# Tuning a nanobody against a molybdopterin synthase sulfur carrier subunit

The surface this nanobody covered was mostly strand and loop, with exposed hydrophobic side chains set among polar and charged ones. It belonged to the molybdopterin synthase sulfur carrier subunit from Nitrososphaerota. Nothing here was measured: the structures were modelled, and every effect on binding was judged from how a prediction rated the interface.

Target: MNQIKFFGNICNHNDKNNFSVDLANLSINQMLEILNTEYNVEQSILDKNNILIAINNVEISVLNNHDTIINSGDEISIISISHGG

Starting nanobody: QVQLVESGGGLVQAGGSLRLSCAASGSTSSIQVMGWYRQAPGKQRELVAVIFGGGTTHYADSVEGRSTISSDNAKNTVYLQLSSLKPEDTAVYYCNALADDDDDPDVTYDYWGQGTQVTVSS

Structure prediction before any mutation:
């Protein structure tokens, strides 16, 4: 089971900033697909030019970028590059 | 709860440098990410730099090579060193902390300071 945490007013799903979801052995690309299709997060919000992604506080650019594989228990942070507020 | 207080802003000539500070207080152990955003008049608030709990950093393209974010965990303080400043860096700079709720770790909050003005004259 994995925690996905949204920062910067990206998501307002069920009035929470995070989701509990099983992403073990999936890539970051597959995670983004699940967020769009299963959790109704707009694809424009998930655009790589709009967000930063970290796994256990390590940005994916120092890992394998969007091909990085998620392990069970990993915490994923999704951070907006720009805030409307 | 987390409170953030920024300092270090001011008026500086183009090419100059400033160091911004953000002191965190309150439930600081729940903070996972700290960063700096800025907002110029009429624009959206944009990321400048972020530092993750493990020490990795990220910089916006507009300030990469001209800024350094660092932390002093003993003082719960994050710094943003800005150099080679340009008039387009003029903005209110906001400290941000991303923290878990004290009672429910499945809930996170964005905390913001009041901002510190940076004005870069030509």
């Amino acid at each position: 089971m994995n925690q996905i945490k949204f920062f910067g007013n990206i998501c307002n799903h069920n009035d929470k900033n995070n989701f509990s979801v099983d992403l073990a052995n999936l890539s970051i690309n597959q995670m983004l697909e699940i967020l769009n299709t299963e959790y109704n997060v707009e694809q424009s919000i998930l655009d790589k030019n709009n967000i930063l992604i970290a796994i256990n506080n390590v940005e994916i650019s120092v890992l394998n970028n969007h091909d990085t594989i998620i392990n069970s228990g990993d915490e994923i942070s999704i951070i907006s590059i720009s805030h409307g507020g | 709860q987390v409170q953030l207080v920024e300092s270090g802003g001011g008026l500086v000539q183009a090419g100059g440098s400033l160091r911004l500070s953000c002191a965190a207080s309150g439930s600081t152990s729940s903070i996972q990410v700290m960063g700096w955003y800025r907002q110029a008049p009429g624009k959206q608030r944009e990321l400048v730099a972020v530092i993750f709990g493990g020490g990795t950093t990220h910089y916006a393209d507009s300030v990469e090579g001209r800024s350094t974010i660092s932390s002093d965990n003993a003082k719960n303080t994050v710094y943003l060193q800005l150099s080679s400043l340009k008039p387009e860096d003029t903005a209110v700079y906001y400290c941000n902390a991303l923290a878990d709720d004290d009672d429910d770790p499945d809930v996170t909050y964005d905390y913001w300071g009041q901002g510190t003005q940076v004005t870069v004259s030509s």

Residues are numbered sequentially along each chain, without an antibody numbering scheme. At the start, the nanobody's CDR2 lay over target L52, A54, N57, E59 and I79, while CDR3 covered target K5, F7, G8, N17 and N18. The framework met target L52, S80, I81 and H83. A script chose the mutations, all in the nanobody, and each mutant was compared with the best so far, the working design.

1. G53N+V107S was predicted to be neutral. In CDR2, asparagine hardly reached target N57, like the glycine before it. In CDR3, V107 had only grazed target N18, and serine leaned on target K16 instead. The extra contact brought no net gain, and the starting nanobody remained the working design.

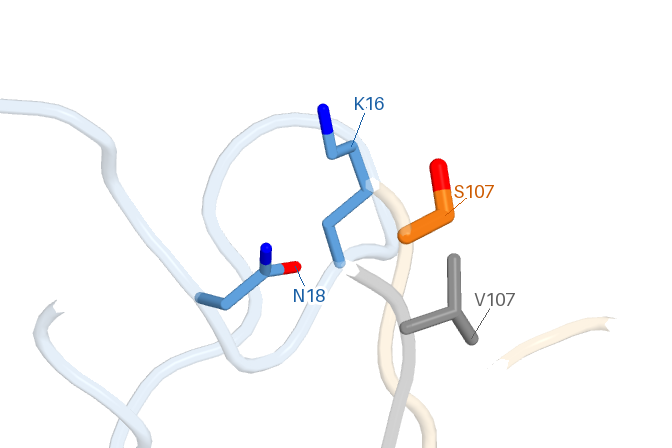
V107S beside target K16 and N18, with the old side chain gray, the new one orange and target residues blue. These views use one predicted model apiece and draw its polar contacts as dashes; a bond that most other predictions lack is treated as absent in the text.

2. With T57V+Y109A, predicted binding improved. Neither position made much contact: CDR2 residue 57 stayed at the fringe of target E59, and CDR3 residue 109 went from brushing target N17 to brushing F7. Elsewhere, binder V50 and F52 settled against target L52, and binder G54 gained a backbone hydrogen bond with target N57, while framework bonds to the backbone of target S80, I81 and H83 disappeared. This suggested a shift in grip toward CDR2, though neither mutation could be credited alone. Both were kept.

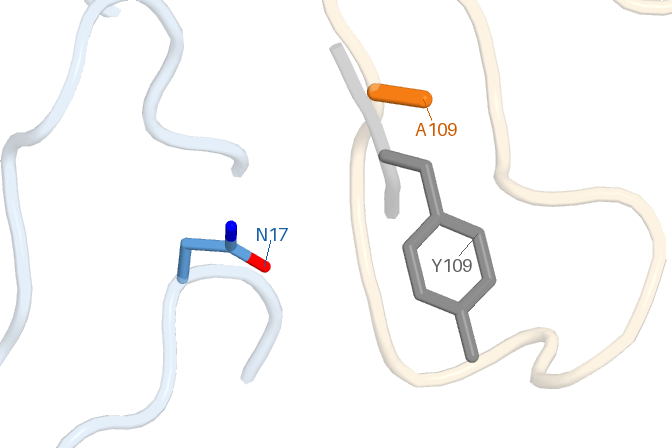
Y109A near target N17.

3. F52H+D110Q was predicted to bind far worse. Binder F52 had rested against target L52, A54, E59 and I79, and binder D110 had hydrogen-bonded to the backbone of target G8. The mutant could not be placed reliably, so its contacts were unknown. A polar ring on a largely hydrophobic patch was a plausible cause, but so was the lost charge at 110.

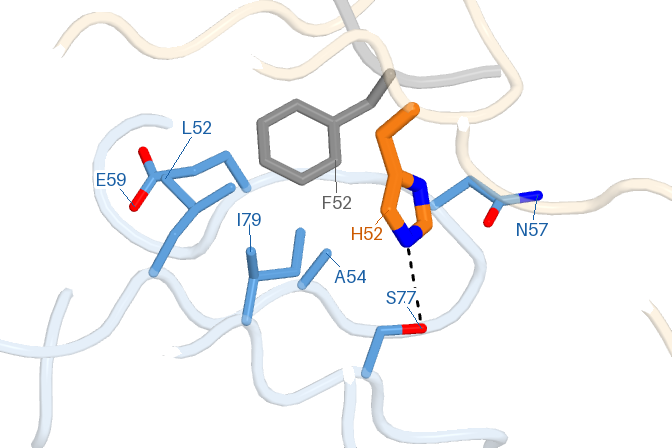
F52H among target L52, A54, N57, E59, S77 and I79.

4. V33E, in CDR1, was predicted to be strongly deleterious. The valine had sat against target I79, and the glutamate mutant had no dependable modelled position. Pressing a charge against isoleucine probably cost water contacts with nothing in return.

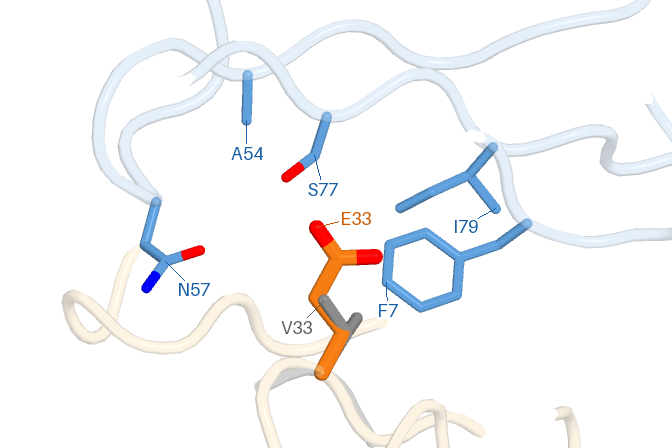
V33E laid onto the earlier design's pose, with target F7, A54, N57, S77 and I79.

5. The CDR3 pair A99S+D106N was predicted to bind better and joined the working design. Before and after, binder residue 99 only skimmed target F7, and residue 106 only skimmed target N17 and N18. The contacts did not explain the gain or show which mutation mattered.

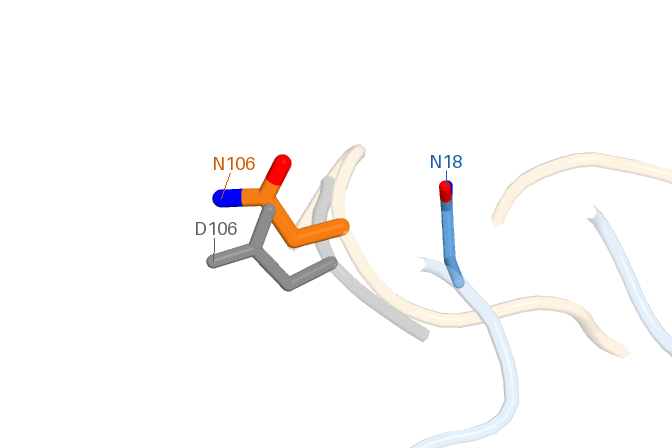
D106N near target N18.

6. Predicted binding fell sharply with F52N. The small amide replaced the ring that had spanned target L52, A54, E59 and I79, and no trustworthy complex emerged. As a single mutation, it pointed to a need for hydrophobic bulk here.

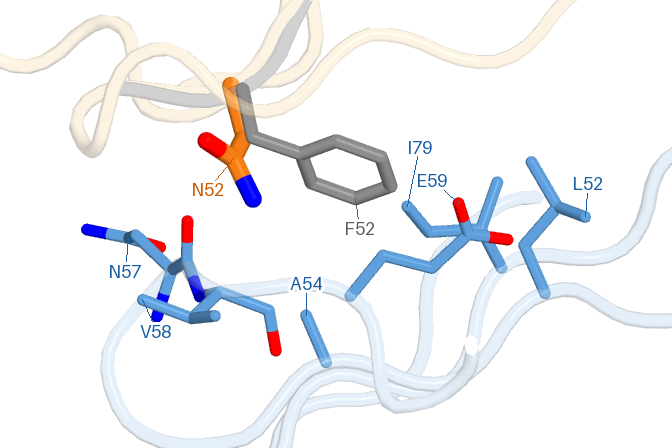
F52N laid onto the earlier design's pose, with target L52, A54, N57, V58, E59 and I79.

7. D110E was predicted to be beneficial and was carried forward. The glutamate kept the aspartate's hydrogen bond to the backbone of target G8 and added one to target H83, presumably thanks to its extra methylene. In CDR1, binder Q32 also gained hydrogen bonds to target K5 and N57.

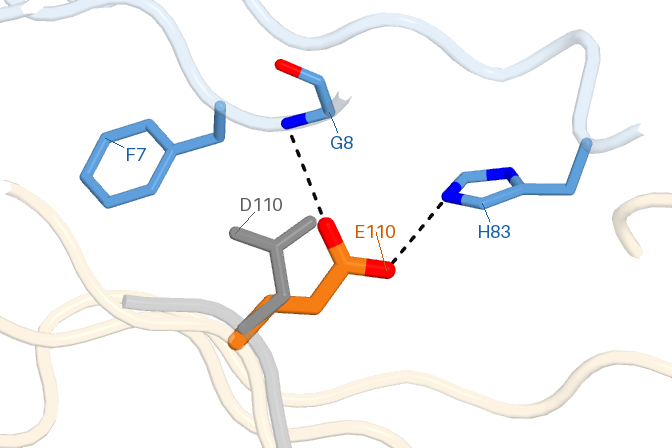
D110E with target F7, G8 and H83.

8. G54H+D100E greatly reduced predicted binding. In CDR2, histidine lay against target N57 but lacked the glycine's backbone hydrogen bond to it. In CDR3, glutamate preserved the aspartate's salt bridge with target K5. Binder Q32 lost its bonds to target N57 and E75, and binder F52 slid from target L52 toward N57. Suspicion fell on losing glycine, which allows unusual backbone angles, but the pair was not separated.

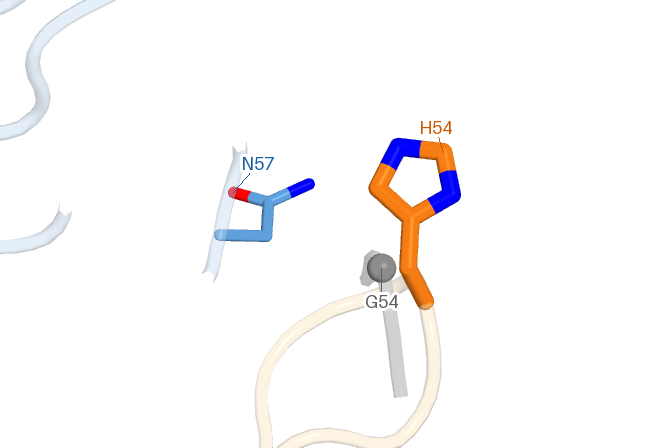
G54H by target N57, with the old binder laid onto the new pose.

9. The T108Y mutant was predicted to bind much worse. This CDR3 threonine had nestled among target K5, F7 and N17, hydrogen-bonding to N17 and the backbone of F6. With tyrosine, the binding geometry became uncertain. The ring was probably too large for so closely fitted a site.

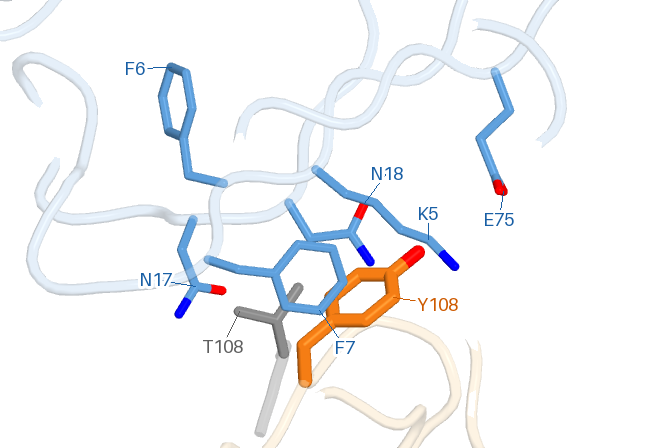
T108Y laid onto the earlier design's pose, with target K5, F6, F7, N17, N18 and E75.

10. G54N+L98F was predicted to be highly deleterious. Like histidine, asparagine at 54 touched target N57 without the backbone bond. In CDR3, L98 had bridged target F7 and I79, whereas phenylalanine met F7 and G8. Binder V33 also left target I79, and binder Q32 lost its bonds to target N57 and E75. Framework bonds to target S80 and H83 returned without compensating. Either mutation could have been responsible.

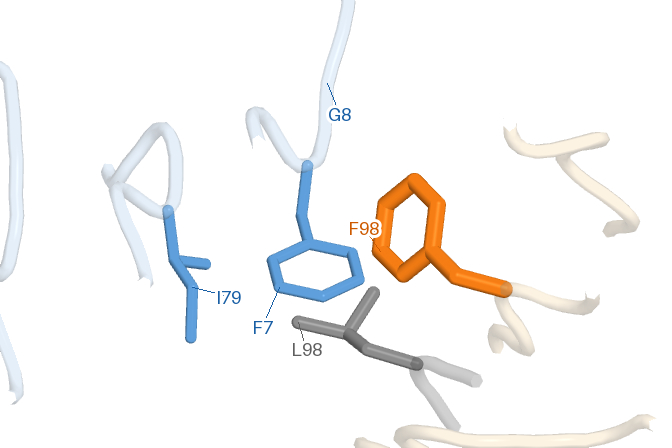
L98F with target F7, G8 and I79.

11. For G53H+T108N, predicted binding was greatly reduced. Histidine at 53 stayed as marginal to target N57 as glycine had been. Asparagine at 108 still hydrogen-bonded to target F6 and N17 but lost the threonine's contact with target K5. Binder Q32 gave up its bonds to target K5 and E75, and binder V50 left target L52. Threonine's compact, branched shape may have mattered, though the histidine could also have done the damage.

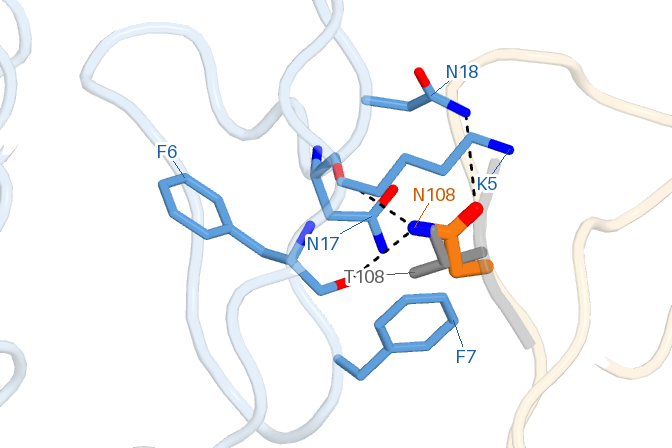
T108N among target K5, F6, F7, N17 and N18.

12. D100Y was predicted to bind far worse. Tyrosine lay along target K5 and hydrogen-bonded to it, but the aspartate's salt bridge was gone, as were binder Q32's bonds to target K5, N57 and E75. The lysine seemed to favor a small, negatively charged partner.

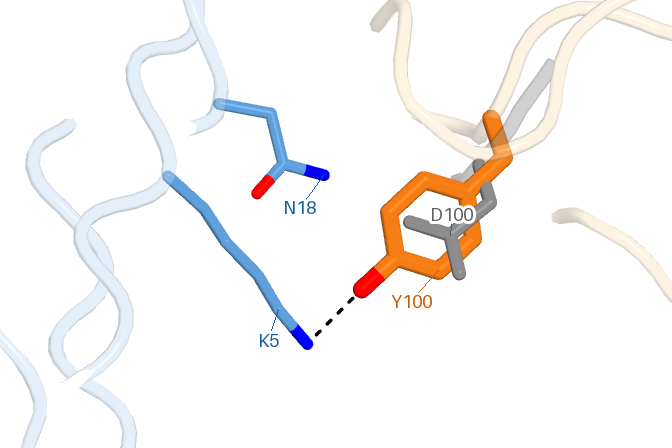
D100Y with target K5 and N18.

13. G53D reduced predicted binding. Aspartate made real contact with target N57, unlike glycine, but binder V50 and F52 both came away from target L52. The new polar contact may have pulled CDR2 off its hydrophobic footing. Since asparagine had been tolerated in mutant 1, alongside V107S, charge may have mattered more than size.

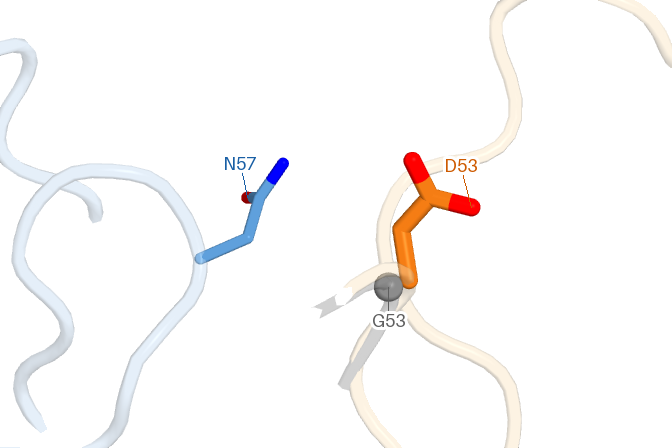
G53D next to target N57.

14. L98S was predicted to be severely deleterious. Serine still touched target F7 but fell short of I79, and binder Q32 lost its bonds to target K5, N57 and E75. Both the smaller serine and the larger phenylalanine had lost target I79, suggesting that leucine's shape suited this gap.

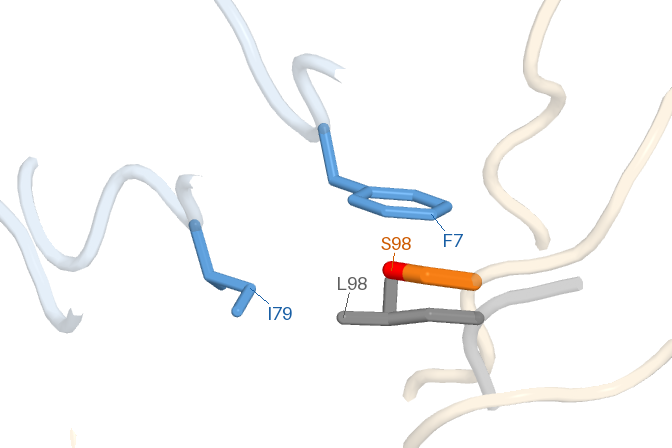
L98S with target F7 and I79.

15. Predicted binding dropped steeply with F52Y. The ring still met target A54, E59 and I79 but no longer L52, and binder Q32 again lost its bonds to target K5, N57 and E75. Tyrosine added only a hydroxyl, so aromatic bulk was apparently not enough. Every more polar replacement had fared badly, consistent with a need for a wholly nonpolar ring.

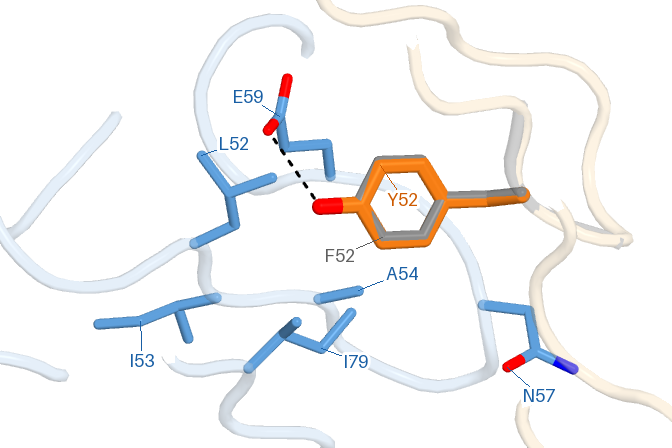
F52Y among target L52, I53, A54, N57, E59 and I79.

16. V107Y was predicted to bind better and became part of the working design. Valine had hovered near target N17 and N18, whereas tyrosine lay against target K16. Neighboring binder N106 also met K16 and formed backbone hydrogen bonds with target N17 and N18. Serine had reached K16 without a net gain in mutant 1, so the broad ring, a good match for lysine's hydrocarbon stem, probably made the difference.

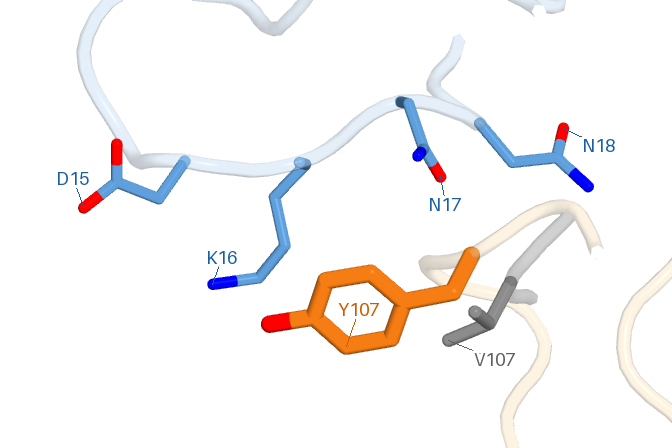
V107Y with target D15, K16, N17 and N18.

17. Y107N was predicted to bind worse. Asparagine lost target K16 and only brushed N17 and N18. Binder N106 also left K16, and binder Q32 lost its bonds to target K5 and E75. This supported the idea that the ring had steadied the loop, and the tyrosine stayed.

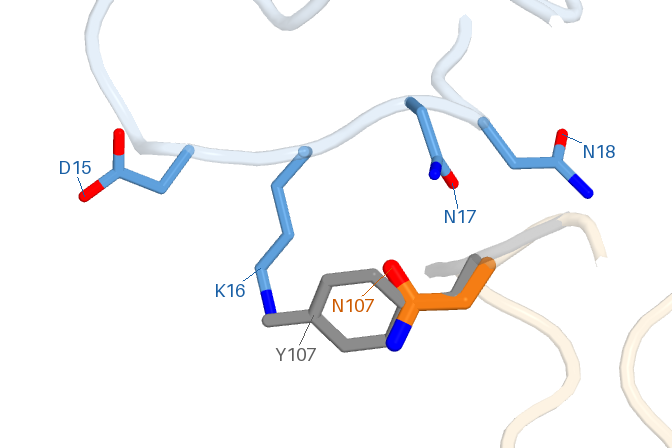
Y107N with target D15, K16, N17 and N18.

The best design overall was mutant 16, carrying T57V+A99S+D106N+V107Y+Y109A+D110E. Its interface was modelled with confidence, and it was predicted to bind far better than the starting nanobody.

Final nanobody: QVQLVESGGGLVQAGGSLRLSCAASGSTSSIQVMGWYRQAPGKQRELVAVIFGGGTVHYADSVEGRSTISSDNAKNTVYLQLSSLKPEDTAVYYCNALSDDDDDPNYTAEYWGQGTQVTVSS

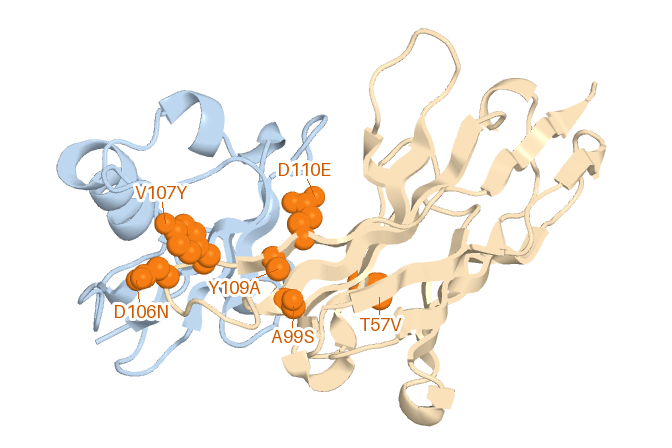
The final complex, with the target pale blue, the binder pale orange and side chains that differ from the start as orange spheres.

For this target, the predictions favored a closely fitted hydrophobic center: binder F52 over target A54 and I79, V33 against target I79, L98 between target F7 and I79, and V50 against target L52. Around it, they favored binder D100 pairing with target K5, a compact T108 bonding to target F6 and N17, an aromatic at 107 against target K16, and glutamate at 110 reaching the backbone of target G8. Glycine looked safest at binder 54, although it was only replaced in double mutants. Binder Q32 was never mutated, but its hydrogen bonds to the target vanished in many of the poorer mutants.

The predictions argued against polar side chains at binder 33, 52 and 98, bulky rings at 100 and 108, and aspartate at 53. The gains in predicted binding came from peripheral positions, with the central side chains left intact.